# Side-chain substitutions in a minibinder against a bacterial four-helix bundle protein

A tryptophan projects from a helix near the N-terminus of the target, a bacterial four-helix bundle protein. Around it lies a largely helical surface of nonpolar side chains interspersed with charged ones, and against this surface a 69-residue minibinder laid two helices.

Target sequence: MDKPHKSLETWQQSMLLVKMVYQMTAQFSREEVYGLSSQMRRAAVSIPSNIAEGVARGTSREYLRFLNIARGSLSELDTQVEISAMLAYVQADCCLFGQVDKVGKLLSGLHRKIAKKVHDDE

Starting binder sequence: SHLTPDEQFDALGAKYREKMAALVRHFAEETAKEGPSRAEKAAAEAEWNDFMAEITSIFSQFLFVFFNN

Computed backbone of the complex, before any changes:
Amino acid sequence: MDKPHKSLETWQQSMLLVKMVYQMTAQFSREEVYGLSSQMRRAAVSIPSNIAEGVARGTSREYLRFLNIARGSLSELDTQVEISAMLAYVQADCCLFGQVDKVGKLLSGLHRKIAKKVHDDE
Amino acid sequence: SHLTPDEQFDALGAKYREKMAALVRHFAEETAKEGPSRAEKAAAEAEWNDFMAEITSIFSQFLFVFFNN
């Protein structure tokens, strides 16, 4: 309902994704800790961090820039989840795929909303 | 003894970043433990919920300022 609703929901779901990534990658073997699991955790944390940084920069144009960075981090994580499934580190029906998709749809909708705000402010 | 509105906003940003980094370190430490007990799992979940309540409040304040300025 309120203007900040989409931002809050997107951020909240990206925080849940962080939790799920940490929980899932904790099940990887020790050999994967220095490779894929570390990269996945970094990519996951980057998503809500960039949402918050964009808001903190104080303009809608800066917010769009940081939302694009967050979308890039999600794309990286999406690929890493696929690799994890190919290597049988996670099951193909793992809940991570659904949460990545959900956050992706939310980020896309949020980006469109803020892009409209930039246009309307000009 | 107190900050201006702009300084309060910057202090909230610093607090957000500190809490996020601490949470990430804490969960990295907890998920490195082998065979956590049921009590340890429950404690970790409760800690997550408490942290999420605090950081959500901070982020909501960010959003309020952003959309009203």
């Amino acid at each position: 309902m309120d203007k900040p609703h989409k931002s809050l929901e997107t951020w909240q779901q990206s925080m849940l994704l962080v939790k799920m990534v940490y929980q899932m990658t904790a099940q990887f073997s020790r050999e994967e800790v220095y490779g894929l699991s570390s990269q996945m955790r970094r990519a996951a944390v980057s998503i809500p961090s960039n949402i918050a940084e964009g808001v903190a920069r104080g303009t809608s144009r800066e917010y769009l820039r940081f939302l694009n960075i967050a979308r890039g981090s999600l794309s990286e994580l999406d690929t890493q989840v696929e690799i994890s499934a190919m290597l049988a580190y996670v099951q193909a029906d793992c809940c991570l795929f659904g949460q990545v998709d959900k956050v992706g749809k939310l980020l896309s909708g949020l980006h469109r909303k803020i892009a409209k705000k930039v246009h309307d402010d000009e | 003894s107190h900050l201006t509105p702009d300084e309060q906003f910057d202090a909230l940003g610093a607090k957000y970043r500190e809490k996020m980094a601490a949470l990430v370190r804490h969960f990295a430490e907890e998920t490195a433990k082998e065979g956590p007990s049921r009590a340890e799992k429950a404690a970790a979940e409760a800690e997550w919920n408490d942290f999420m309540a605090e950081i959500t409040s901070i982020f909501s304040q960010f959003l309020f300022v952003f959309f009203n300025n």

All structures here were computed, and every gain, loss or lack of change in binding is likewise a calculated estimate rather than a measurement. Each variant was built on and compared with the template, meaning the best design up to that point.

## Y16S and I55T

Binder Tyr16, in the first helix, hydrogen-bonded to target Trp11 and lay against both it and Ala52, while binder Ile55 met the same tryptophan from the second helix. Replacing them with serine and threonine was predicted to weaken binding.

Ser16 had no lasting contact with the target, whereas Thr55 still reached Trp11, and several contacts shifted elsewhere. Loss of the tyrosine's ring and hydrogen bond is a plausible cause, but the two substitutions were not tested apart.

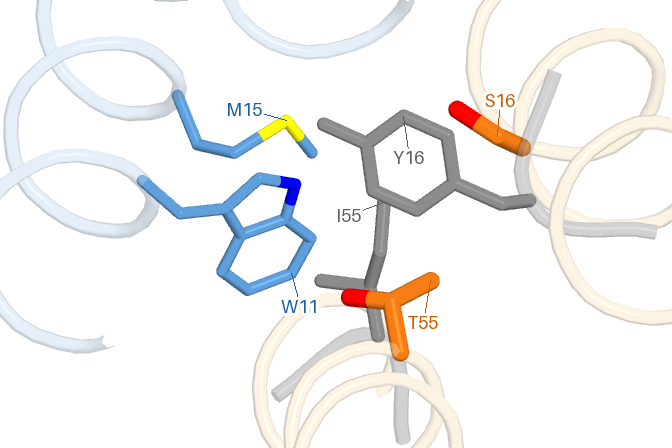
Y16S and I55T beside target Trp11 and Met15, with the old binder laid onto the new pose, old side chains in gray, new ones in orange and target residues in blue. These views use one predicted model apiece and draw its polar contacts as dashes; some don't hold up in repeat predictions, and the text doesn't count them.

## F66D

Near the binder's C-terminus, Phe66 spread across target Val55, Gly58, Thr59, Ser60 and Tyr63. Aspartate in its place was disfavored by the calculation. Asp66 only grazed target Val55, so the substitution probably uncovered the loop and its flanking residues while bringing a charge near nonpolar surface.

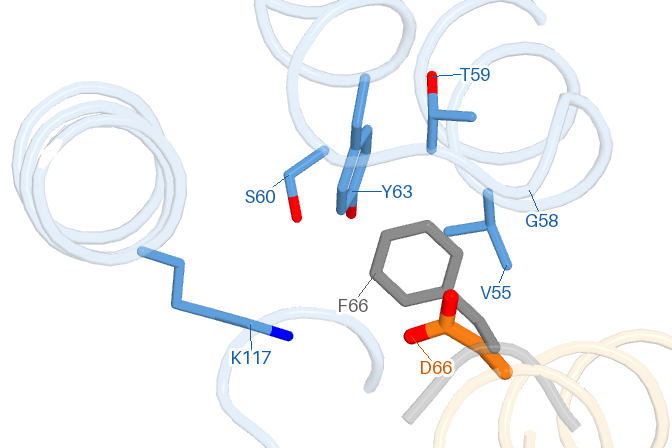
F66D with target Val55, Gly58, Thr59, Ser60 and Tyr63.

## M52V

Valine was substituted for binder Met52, which rested on target Trp11 and Met15. Predicted binding was essentially unchanged, and the template stayed. The shorter side chain hardly reached either partner, suggesting that close packing from this position contributed little.

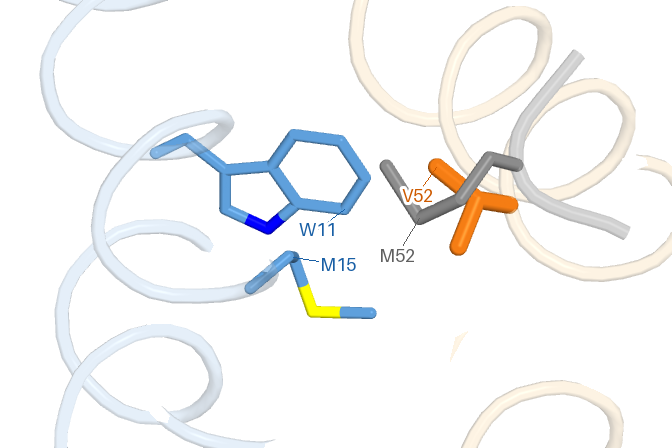
M52V next to target Trp11 and Met15.

## M52I

The same binder methionine, still spanning target Trp11 and Met15, was next changed to isoleucine. The calculation had no real preference, so methionine remained. Ile52 held on to target Met15 alone, and other binder residues around the tryptophan may have covered it well enough.

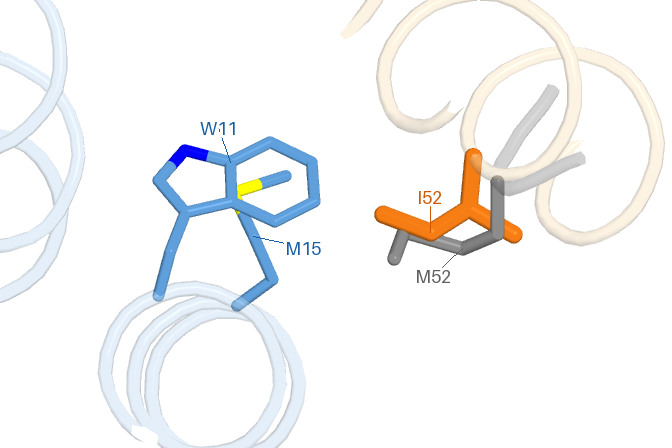
M52I with target Trp11 and Met15.

## F9L

Binder Phe9, early in the first helix, sat against target Ala56 and was changed to leucine. This variant was a better predicted binder and became the template. Leu9 made only glancing contact with target Val55, Ala56 and Gly58, so the contacts did not explain the gain.

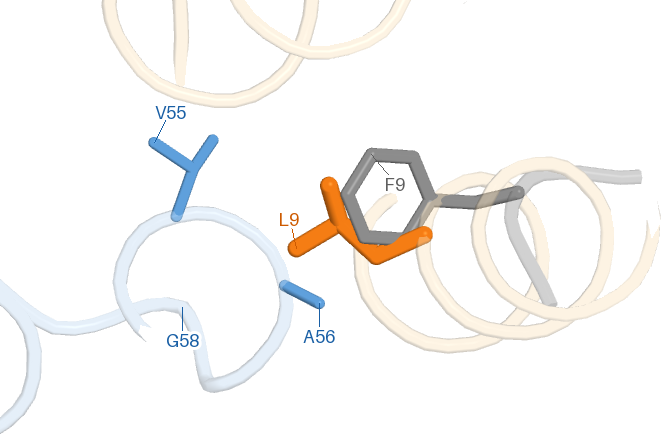
F9L near target Val55, Ala56 and Gly58.

## F59I

Isoleucine replaced binder Phe59, whose ring bridged two target helices, touching Leu8 and Trp11 on one and Ala52 and Val55 on the other. The substitution was predicted to weaken binding. Ile59 kept only target Trp11 and Ala52, and binder Thr31 and Thr56 also lost contacts. A shorter, β-branched side chain probably could not fill the space between the helices.

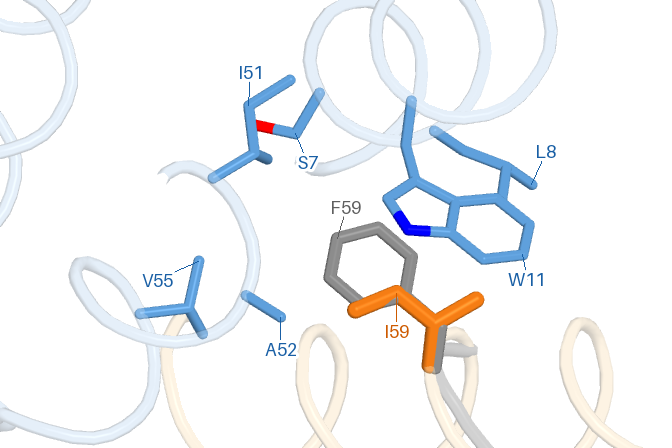
F59I among target Leu8, Trp11, Ile51, Ala52 and Val55.

## F27L

Farther along the first helix, binder Phe27 leaned on target Lys19 and Tyr22. Leucine here was strongly favored by the calculation and was carried forward.

Leu27 retained both partners and added target Val18. Binder Leu23 now reached target Met15, and binder Thr31 reached target Gln23. These gains a turn to either side suggest that the smaller side chain let this stretch of helix settle more snugly.

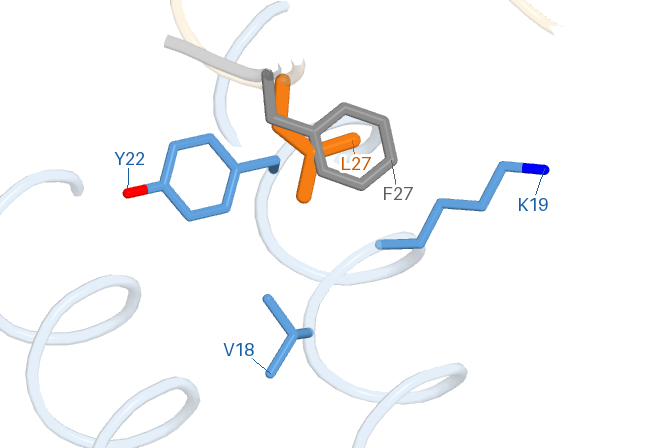
F27L against target Val18, Lys19 and Tyr22.

## L23M

Binder Leu23, newly in contact with target Met15, was exchanged for methionine. The variant was about as good a predicted binder as the template, which kept its leucine. Met23 touched the same partner, so either nonpolar side chain seemed adequate.

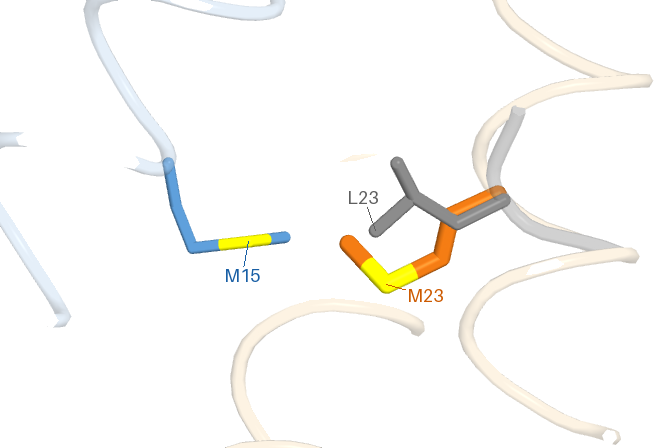
L23M beside target Met15.

## T31A and F62M

Alanine replaced binder Thr31, which touched target Tyr22, Gln23 and Ala26, and methionine replaced binder Phe62, which lay on target Val55 and Ala56. Together they were predicted to strengthen binding, and both entered the template.

Ala31 merely brushed target Tyr22, Ala26 and Arg41, while Met62 settled on target Ala52 and Ala56. Binder Leu9 gained firmer contact with target Ala56, and binder Arg17 formed a salt bridge with target Glu53. A flexible methionine may have eased the fit around those alanines, but neither substitution can be credited alone.

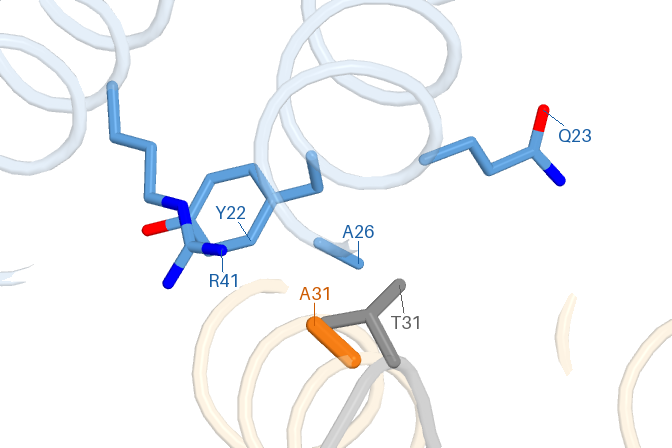
T31A with target Tyr22, Gln23, Ala26 and Arg41.

## A31V and M52I

Binder Ala31, in light contact with target Tyr22, Ala26 and Arg41, became valine, while binder Met52, on target Trp11 and Met15, became isoleucine. The pair had no appreciable effect on predicted binding and was not kept. Val31 pressed more closely on Tyr22 and Ala26, and Ile52 again touched only Met15. Both positions appeared tolerant, although opposing effects could have cancelled.

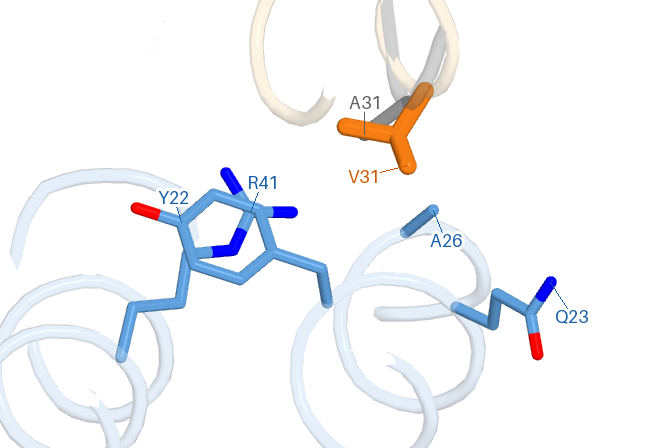
A31V facing target Tyr22, Gln23, Ala26 and Arg41.

## E45D

In the second helix, binder Glu45 formed a salt bridge with target Lys19. Shortening it to aspartate was neutral in the calculation, and glutamate stayed. Asp45 made the same bridge, presumably because the flexible lysine could accommodate either length.

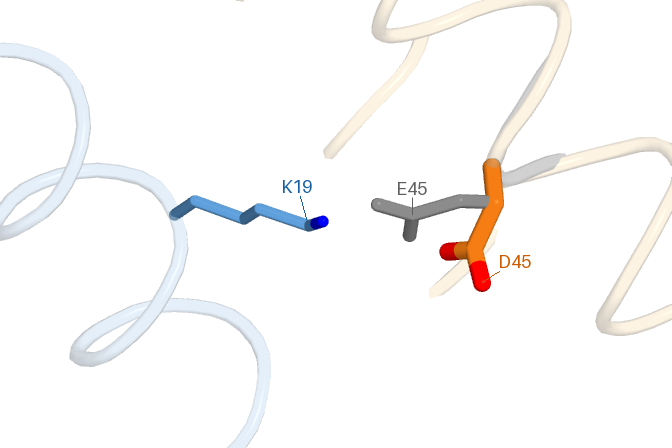
E45D opposite target Lys19.

## E45F

Phenylalanine was then placed at binder position 45, where glutamate had paired with target Lys19. The result was a poorer predicted binder. The ring scarcely met the lysine, and binder Met20, Leu23 and Leu27 lost their respective contacts with target Pro48, Met15 and Lys19. Since aspartate was tolerated, the missing negative charge is a likely cause, though added bulk may have contributed.

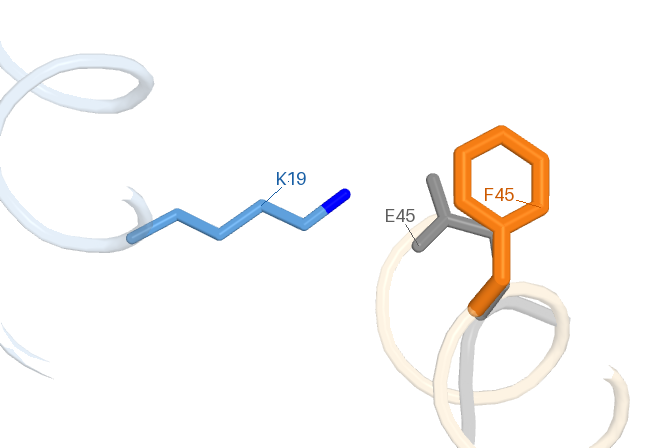
E45F beside target Lys19.

## L9F

Binder Leu9, now resting on target Ala56, was returned to phenylalanine. Predicted binding stayed about level, and the template retained leucine. Phe9 lay against target Val55, Ala56 and Gly58, yet the broader contact brought no benefit. Leucine's earlier advantage may have depended on surroundings that had since changed, such as binder position 62.

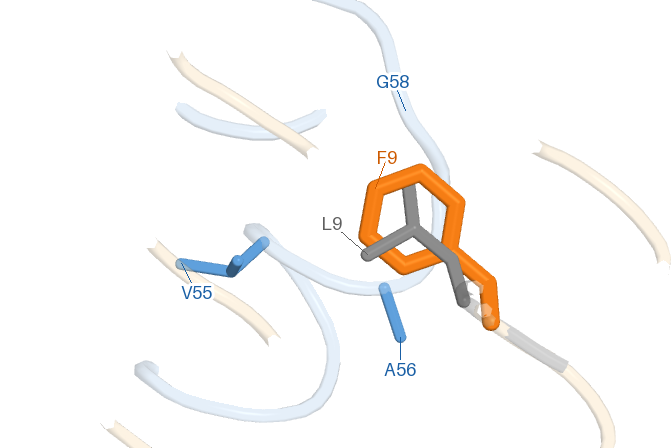
L9F with target Val55, Ala56 and Gly58.

## I55V

Binder Ile55, which touched target Trp11, was trimmed to valine. The calculation neither favored nor disfavored this, so isoleucine was retained. The valine still met the tryptophan, and the extra carbon of isoleucine appeared dispensable.

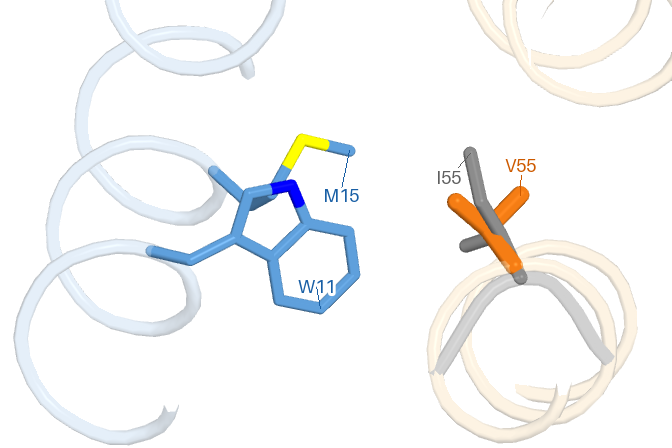
I55V near target Trp11 and Met15.

## F59S and F67L

Serine replaced binder Phe59, then nestled among target Leu8, Trp11, Ile51, Ala52 and Val55, and leucine replaced binder Phe67, which met target Ile114 and Lys117. The calculation disfavored the combination.

Ser59 kept only target Trp11, and Leu67 lay against target His5 instead of the former partners. Binder Thr56 also parted from target Trp11, and binder Leu63 from target Leu8. An underfilled space at position 59 would agree with F59I, although the share due to F67L could not be separated.

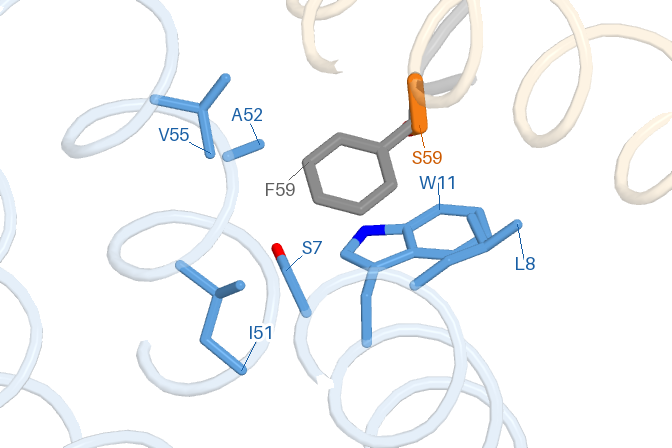
F59S among target Leu8, Trp11, Ile51, Ala52 and Val55.

## M62R

Arginine was substituted for binder Met62, which covered target Ala52 and Ala56. Binding was predicted to weaken. Arg62 hydrogen-bonded to the backbone of target Ala52, but the nonpolar packing disappeared. Also lost were binder Leu9's contact with target Ala56, binder Tyr16's hydrogen bond to the backbone of target Pro48, and binder Arg17's salt bridge with target Glu53. A long, charged side chain probably suited this alanine patch poorly and disturbed its neighbors.

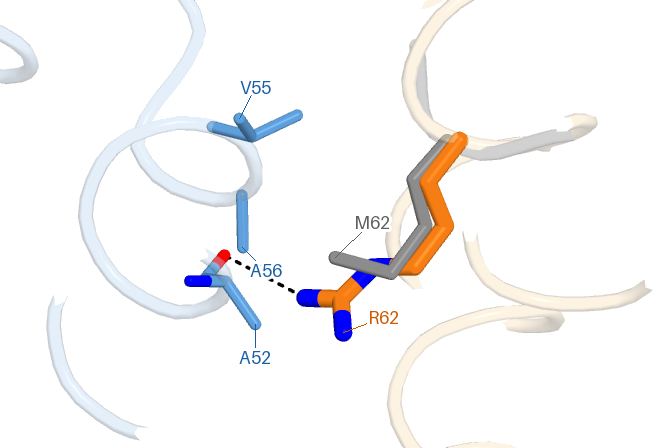
M62R against target Ala52, Val55 and Ala56.

## M52I and F67Y

Binder Met52, on target Trp11 and Met15, was changed to isoleucine, and binder Phe67, on target Ile114 and Lys117, to tyrosine. This gave a comparable predicted binder, and the template stood.

Ile52 touched target Met15, while Tyr67 lay against target Lys3 and Pro4 and hydrogen-bonded to Ser7, perhaps trading one set of partners for an equivalent one. Binder Met20, Leu23 and Leu27 lost the same contacts as with E45F, which suggests that those losses alone did not account for that earlier result.

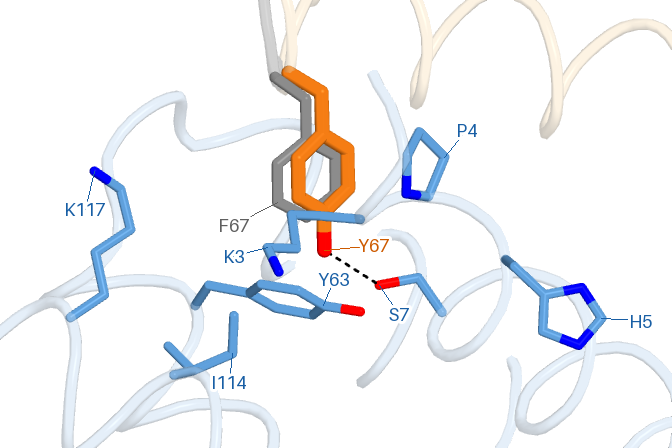
F67Y with target Lys3, Pro4, Ser7, Ile114 and Lys117.

## The design with F9L, F27L, T31A and F62M

The best design overall carried these four substitutions. It was a far better predicted binder than the start, and its interface was modelled with confidence.

Final binder sequence: SHLTPDEQLDALGAKYREKMAALVRHLAEEAAKEGPSRAEKAAAEAEWNDFMAEITSIFSQMLFVFFNN

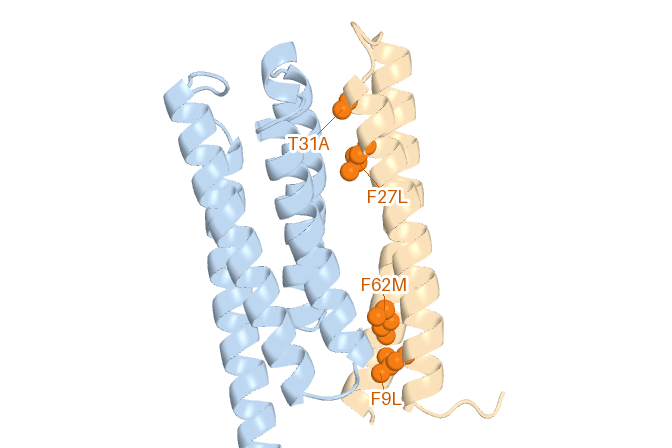
The whole final complex, with the target in pale blue, the binder in pale orange and the side chains changed by F9L, F27L, T31A and F62M as orange spheres.

## What this target wants from a binder

The predictions favored a nonpolar face built around target Trp11 and Met15, with aromatic side chains in particular places. Binder Phe59 bridged the target helices beside the tryptophan, and binder Phe66 covered the target loop at Gly58 and Thr59. Binder Tyr16 offered Trp11 both a ring and a hydrogen bond, though its importance was inferred from a double substitution.

Elsewhere the calculation leaned toward aliphatic residues, most clearly leucine at binder position 27, facing target Lys19 and Tyr22. Methionine at 62 was favored together with alanine at 31, while the advantage of leucine at 9 depended on the template. At binder position 45, either acidic residue served opposite target Lys19, and positions 23, 52 and 55 tolerated the nonpolar exchanges tried.

The predictions argued against shrinking binder Phe59, putting aspartate at 66 or arginine at 62, and replacing the acid at 45 with an aromatic ring.